Substitutions in a minibinder against a LytTR family domain

The target is a LytTR family DNA-binding domain-containing protein from Prevotellaceae.

Target sequence: MKQDELLDFGEDSRQSPYVARDGFFVKTDEKWEKVRYDEILWVRAFENGSVMFLTDERSLMVNHRLWRIEEMLQEHKNFVRINRSEIVNLDAVDGFEGNCYYIGKNPLYATGDYRQRMEGVFVKAKQQ

Starting binder sequence: NDDDFNFLEDLRDNLDEVADKLAQLREARRRGGSRKQIEGAADHRDFAKLSLIRLIERGLRRAQ

Structure prediction before any mutation:
Amino acid sequence: MKQDELLDFGEDSRQSPYVARDGFFVKTDEKWEKVRYDEILWVRAFENGSVMFLTDERSLMVNHRLWRIEEMLQEHKNFVRINRSEIVNLDAVDGFEGNCYYIGKNPLYATGDYRQRMEGVFVKAKQQ
Amino acid sequence: NDDDFNFLEDLRDNLDEVADKLAQLREARRRGGSRKQIEGAADHRDFAKLSLIRLIERGLRRAQ
Repeated sequence: MKQDELLDFGEDSRQSPYVARDGFFVKTDEKWEKVRYDEILWVRAFENGSVMFLTDERSLMVNHRLWRIEEMLQEHKNFVRINRSEIVNLDAVDGFEGNCYYIGKNPLYATGDYRQRMEGVFVKAKQQ
Repeated sequence: NDDDFNFLEDLRDNLDEVADKLAQLREARRRGGSRKQIEGAADHRDFAKLSLIRLIERGLRRAQ
């Protein structure tokens, strides 16, 4: 008597998809485009997709909802969803006060249940 | 159908976002926030409104 389990084991020779170390592909209206993790400053929900704000004052409108972008970024601990509509790159934050975090001249607010994700996230100079 | 359900879900999300950003702006003003904080919150409210408007316009074009 043969088992289907054995035949299924014999067919597991396929390779995992290549996972780029420096970024991932996102869909725009025209094409799949690579974005690099170190060029993403912050991401914001827009319409039925998202806008990715990048270095060098570039932005990219992508056909992915914010939760999908969050999934693609989740292995990179420097990306944190801070409210319903925004994900920030902690490496791009250059100041903060209370629940307001600055990326350049953009004040971004951690709100609601997301505020706890930013508690104590930055190493700060000693205050005592 | 699935497209209509997705649109309604997106509409709900965009409406909620407008409400959230408006509440953030009102709170920033009430607490005496800095000009930068108040202007930023107002920009976020305006961005949420634009997103909602464009989503509705997309839905209207699809219904033709």

Every structure and outcome described here is a computed prediction, and none comes from an experiment.

1. The first variant combines H to F at position 44 with S to Y at position 51, both in the binder's second helix. H44 hydrogen bonds to target R44 and the P107 backbone, while S51 rests on target F46 and hydrogen bonds to the E47 backbone. Predicted affinity decreases sharply. No reliable bound arrangement emerges. Lost hydrogen bonds and added bulk are plausible causes, but neither substitution can be singled out.

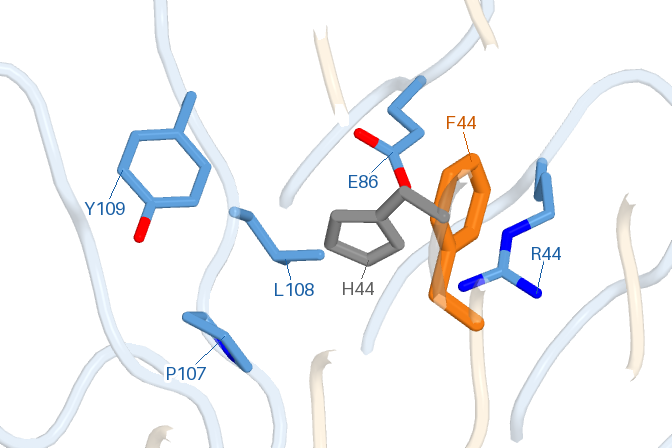
H to F at position 44 near target R44, E86 and P107, with the old side chain gray, the new one orange and target residues blue. These views use one predicted model apiece and draw its polar contacts as dashes; some don't hold up in repeat predictions, and the text doesn't count them.

2. Next come D to Q at position 10, in the first helix, and H to E at position 44. D10 touches target N48 and forms a salt bridge with R65; H44 bonds to target R44 and P107. The predicted effect is strongly negative. The binder's placement becomes uncertain. An acid may sit poorly near target E86, though losing the charge at position 10 could contribute.

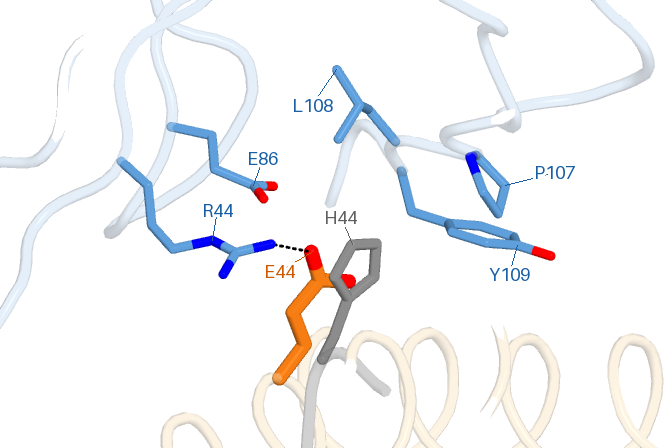
H to E at position 44, with target R44, E86 and Y109.

3. D to Y at position 10 replaces the aspartate that meets target N48 and R65. Predicted affinity is essentially unchanged, so the starting design remains the running best. The tyrosine lies against both residues, and binder D13 takes up a salt bridge with R65, which may offset the one lost.

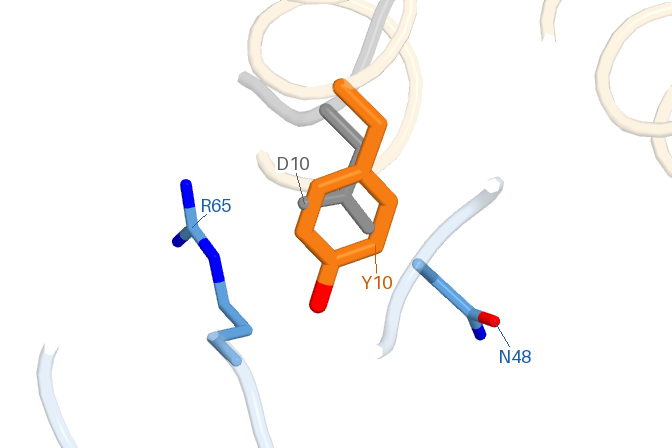
D to Y at position 10, beside target N48 and R65.

4. R to K at position 58 changes a second-helix arginine that forms a salt bridge with target E47. Predicted affinity increases, and this becomes the running best. Lysine keeps the bridge and adds a hydrogen bond to target N48. That probably outweighs the packing lost elsewhere, against target S85 and T111.

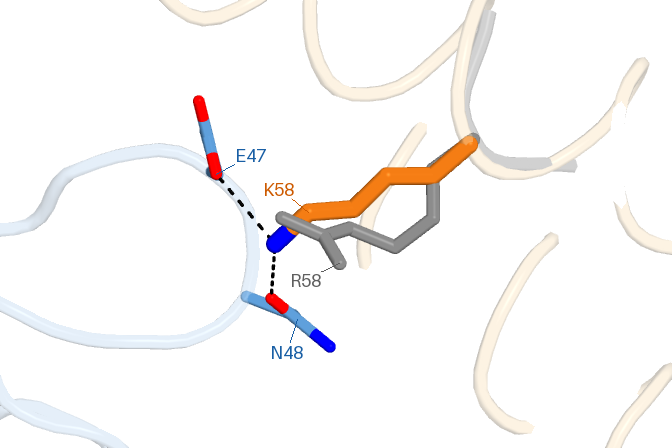
R to K at position 58, beside target E47 and N48.

5. This variant pairs N to E at position 14 with L to M at position 55. N14 hydrogen bonds to the backbone of target E47, and L55 only grazes E47 and N48. It is expected to be a much weaker binder, and has no dependable modelled complex. Glutamate cannot donate a hydrogen bond as asparagine does and may repel E47, but the methionine's share is unknown.

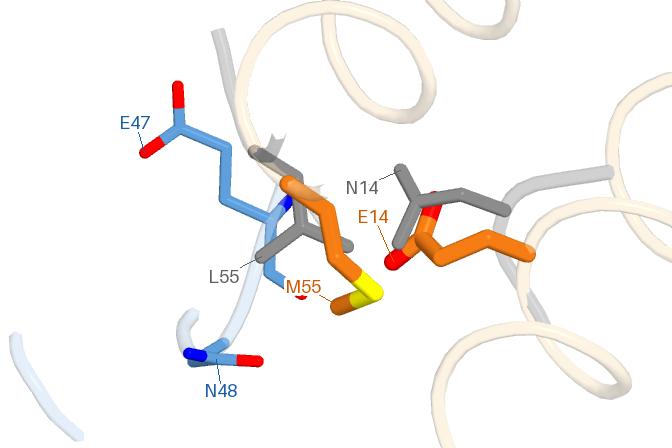
N to E at position 14 and L to M at position 55, with target E47 and N48.

6. D to Y at position 20 replaces a first-helix aspartate that pairs with the charge of target R84. The predicted effect is negative. Tyrosine touches target T111 and hydrogen bonds to it, but the salt bridge is gone. A small acid seems to suit this spot better than a large neutral ring.

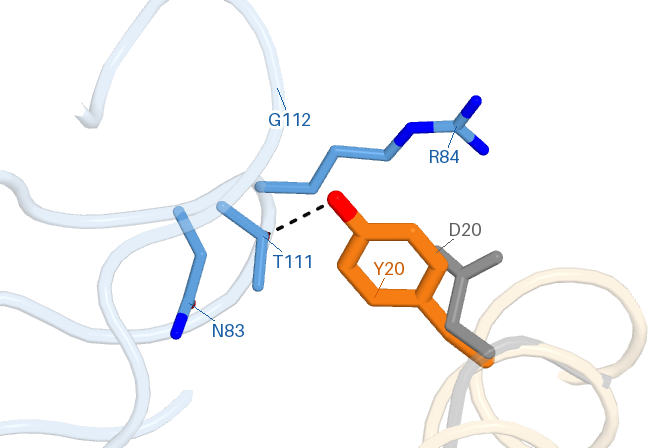
D to Y at position 20, near target R84 and T111.

7. K to Y at position 21 exchanges the lysine that forms a salt bridge with target E86. Predicted affinity decreases greatly. The binder cannot be placed with confidence, so the likely reason comes from chemistry alone: tyrosine offers E86 no positive charge, and its ring may fit poorly.

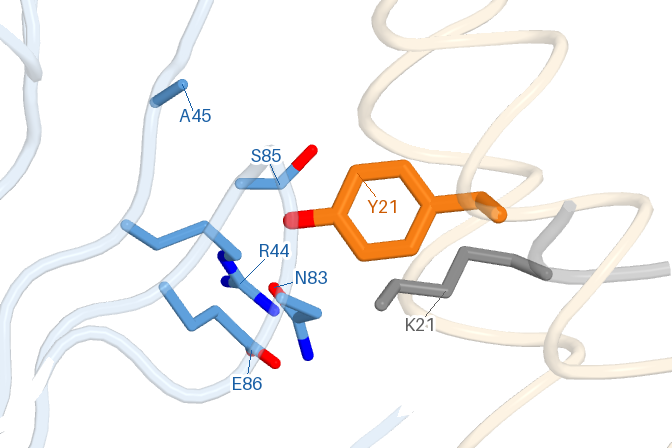
K to Y at position 21, near target S85 and E86.

8. A to R at position 48 lengthens a second-helix residue that just brushes target R44. A weaker binder is expected. The arginine hydrogen bonds to the backbone of target A45, but other contacts shift. Binder H44 gains a bond to target E86 and loses its backbone bond to R44, while binder E17 and Q37 lose bonds to target S85 and Y102. The rearrangement may cost more than it returns.

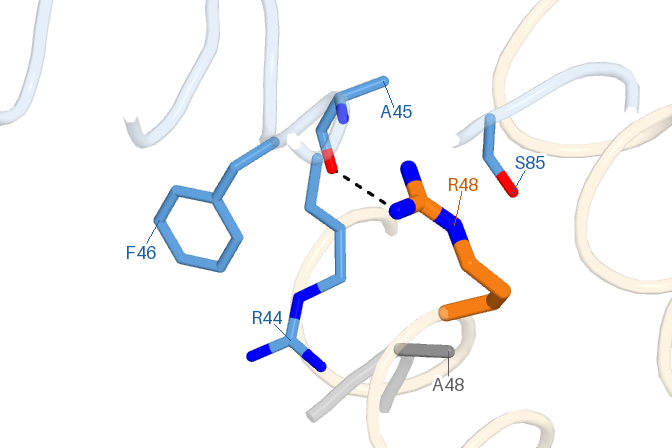
A to R at position 48, with target R44, A45 and F46.

9. Here E to I at position 17 accompanies K to I at position 36. E17 has a salt bridge with target R44 and a hydrogen bond to S85; K36 leans on target Y102 and K105. Predicted affinity increases greatly, and both substitutions join K58 in the running best. I17 settles against target R84 and S85, and I36 against P107. Binder D16 also gains packing against R84, while D20 and Q24 form hydrogen bonds to target T111 and N99. The nonpolar side chains may seat the helices better, though their separate contributions are unknown.

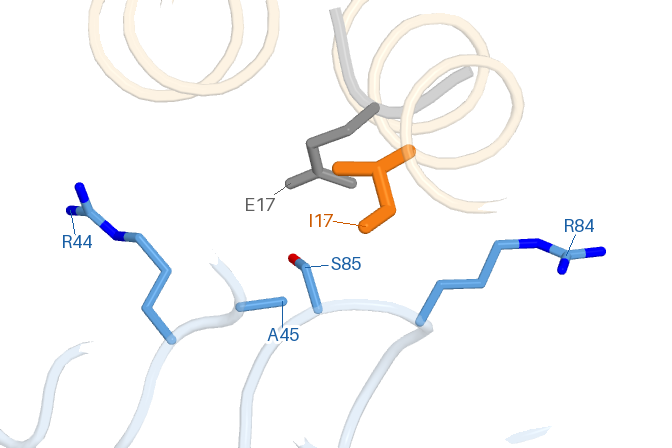
E to I at position 17, with target R44, R84 and S85.

10. F to R at position 47 replaces a ring that lies against target R44 and F46. The predicted effect is large and negative. The new arginine brings its positive charge close to R44, and binder Q24 loses its bond to target N99. Repulsion and lost aromatic packing probably both contribute.

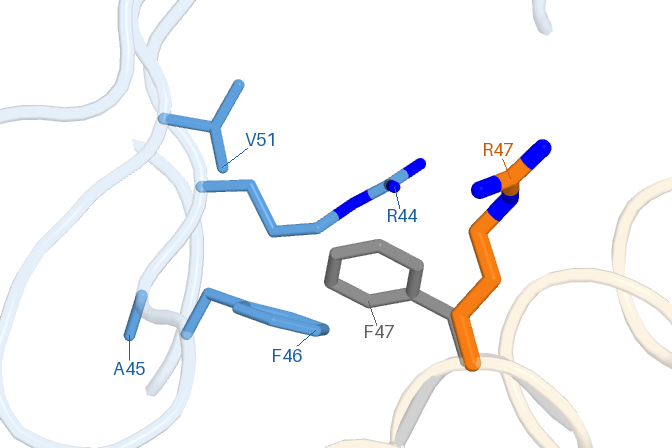
F to R at position 47, beside target R44 and F46.

11. D to T at position 20 is combined with H to E at position 44. In the running best, D20 hydrogen bonds to target T111, while H44 bonds to target E86 and the P107 backbone and touches Y109. This is expected to be a far weaker binder. T20 hardly reaches T111, and E44 gains a salt bridge with target R44 but sits close to the like charge of E86. Either change could be responsible.

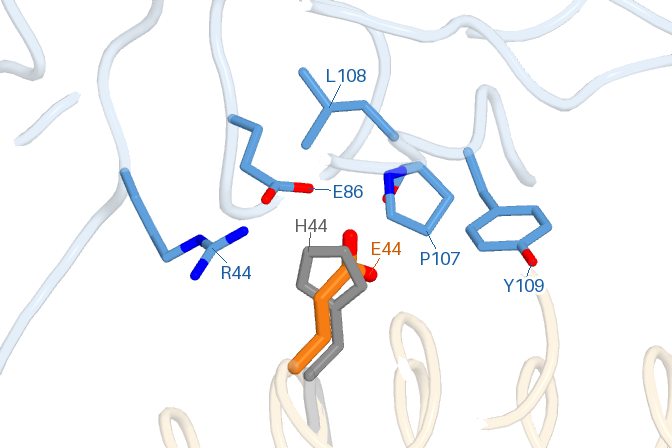
H to E at position 44, among target R44, E86, P107 and Y109.

12. S to A at position 51 removes the hydroxyl from a serine that touches target F46 and bonds to the E47 backbone. Predicted affinity decreases. Alanine contacts both residues without the hydrogen bond, and nearby binder L50 and L55 lose their packing against them. The hydroxyl likely helps hold this stretch of helix in place.

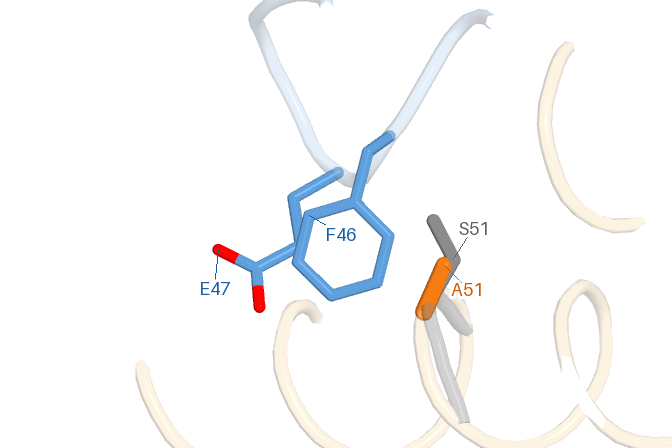
S to A at position 51, beside target F46 and E47.

13. D to L at position 10 returns to the aspartate that touches target N48 and pairs with R65. The predicted effect is negative. Leucine contacts both, and binder D13 bridges to R65, much as with tyrosine in variant 3. These contacts do not explain the different outcomes, although the running best has changed in between.

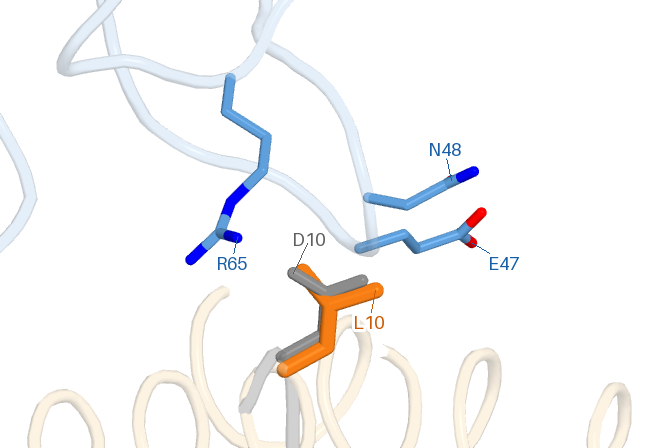
D to L at position 10, near target N48 and R65.

14. This variant has D to N at position 20 and K to L at position 58. D20 bonds to target T111, and K58 engages target E47 and N48. Predicted affinity decreases steeply, leaving no trustworthy picture of the complex. Leucine can make neither of lysine's polar contacts, and asparagine removes a negative charge, so both may contribute.

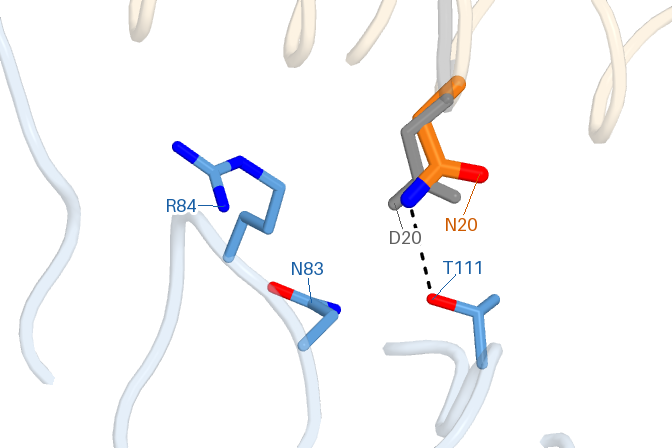
D to N at position 20, with target N83, R84 and T111.

15. S to P at position 51 again alters the serine that meets target F46 and the E47 backbone. A much weaker binder is expected. No convincing bound position is found. Proline lacks both the hydroxyl and a backbone amide hydrogen, so it probably distorts the helix as well as losing the bond to E47.

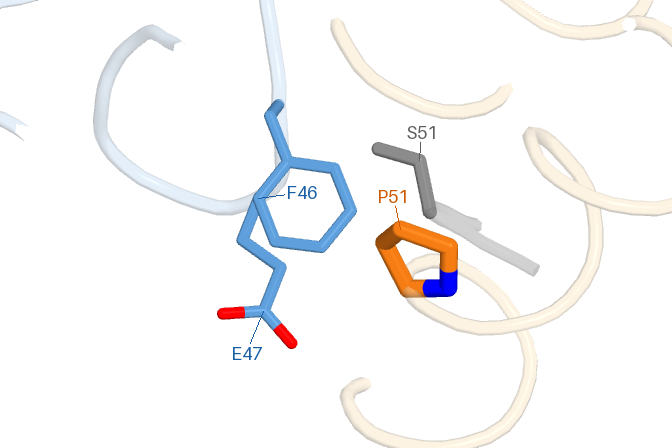
S to P at position 51, beside target F46 and E47.

16. D to T at position 20, now on its own, replaces the aspartate bonded to target T111. The predicted effect is strongly negative. Threonine only skims T111, and binder I17, Q24 and I36 lose their contacts with target R84, N99 and P107. The same losses appear in variant 11, so this substitution could be enough to explain that result. Aspartate's shape and its charge near R84 may both matter.

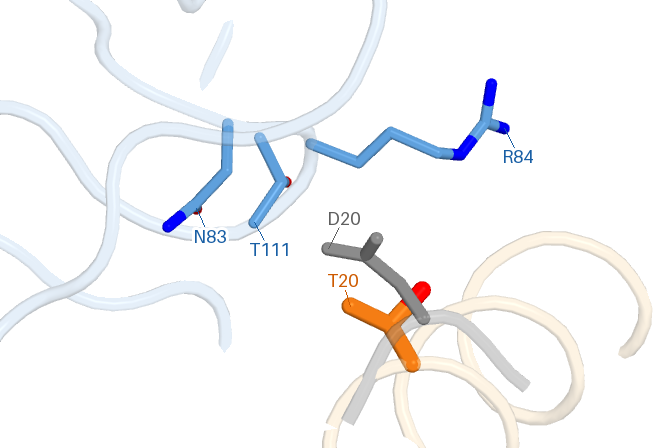
D to T at position 20, near target R84 and T111.

17. A to V at position 28 enlarges a first-helix alanine that has no consistent contact with the target. Predicted affinity increases, making this the running best. Valine reaches target Y109, and binder Q24 gains packing against target T111. The extra methyl groups likely cover aromatic surface that alanine is too short to reach.

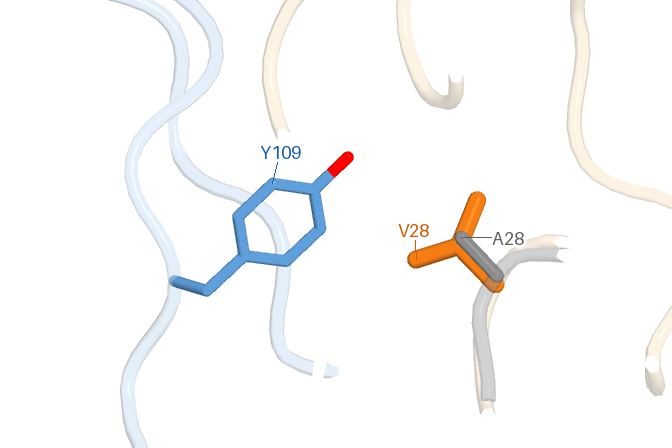
A to V at position 28, beside target Y109.

The best design overall is variant 17, which carries E to I at position 17, A to V at position 28, K to I at position 36 and R to K at position 58. Its interface is modelled with confidence, and it is expected to be a much stronger binder than the start.

Final binder sequence: NDDDFNFLEDLRDNLDIVADKLAQLREVRRRGGSRIQIEGAADHRDFAKLSLIRLIEKGLRRAQ

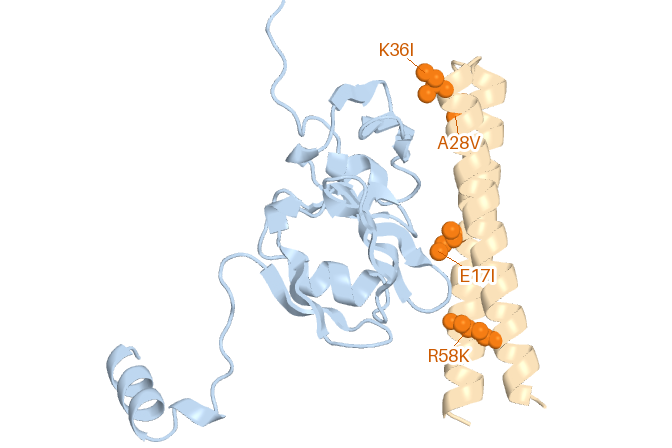
The whole final complex, with the target pale blue, the binder pale orange and the side chains that differ from the start as orange spheres.

Against this target, the predictions favor well-placed polar groups with nonpolar packing around them. On the binder's first helix, that means acids at positions 10 and 16 for target R65 and R84, asparagine at 14 for the E47 backbone, aspartate at 20 for T111 and lysine at 21 for E86. Tyrosine is tolerated at 10 in the starting design. Binder Q24 and R31 hydrogen bond to target N99, and valine at 28 covers Y109. Isoleucines at 17 and 36 are favored as a pair.

On the second helix, the predictions favor histidine at 44 for target E86, P107 and Y109, phenylalanine at 47 against target R44 and F46, serine at 51 for the E47 backbone, and lysine at 58 for E47 and N48. Binder Q37, L50 and R54 add contacts with target Y102, F46 and E47, respectively.

The predictions disfavor arginine at binder positions 47 and 48, near target R44, as well as leucine at 10, tyrosine at 21 and every replacement tried at 20 and 51. Replacing binder N14 or H44 also looks risky, though each is changed only alongside another substitution.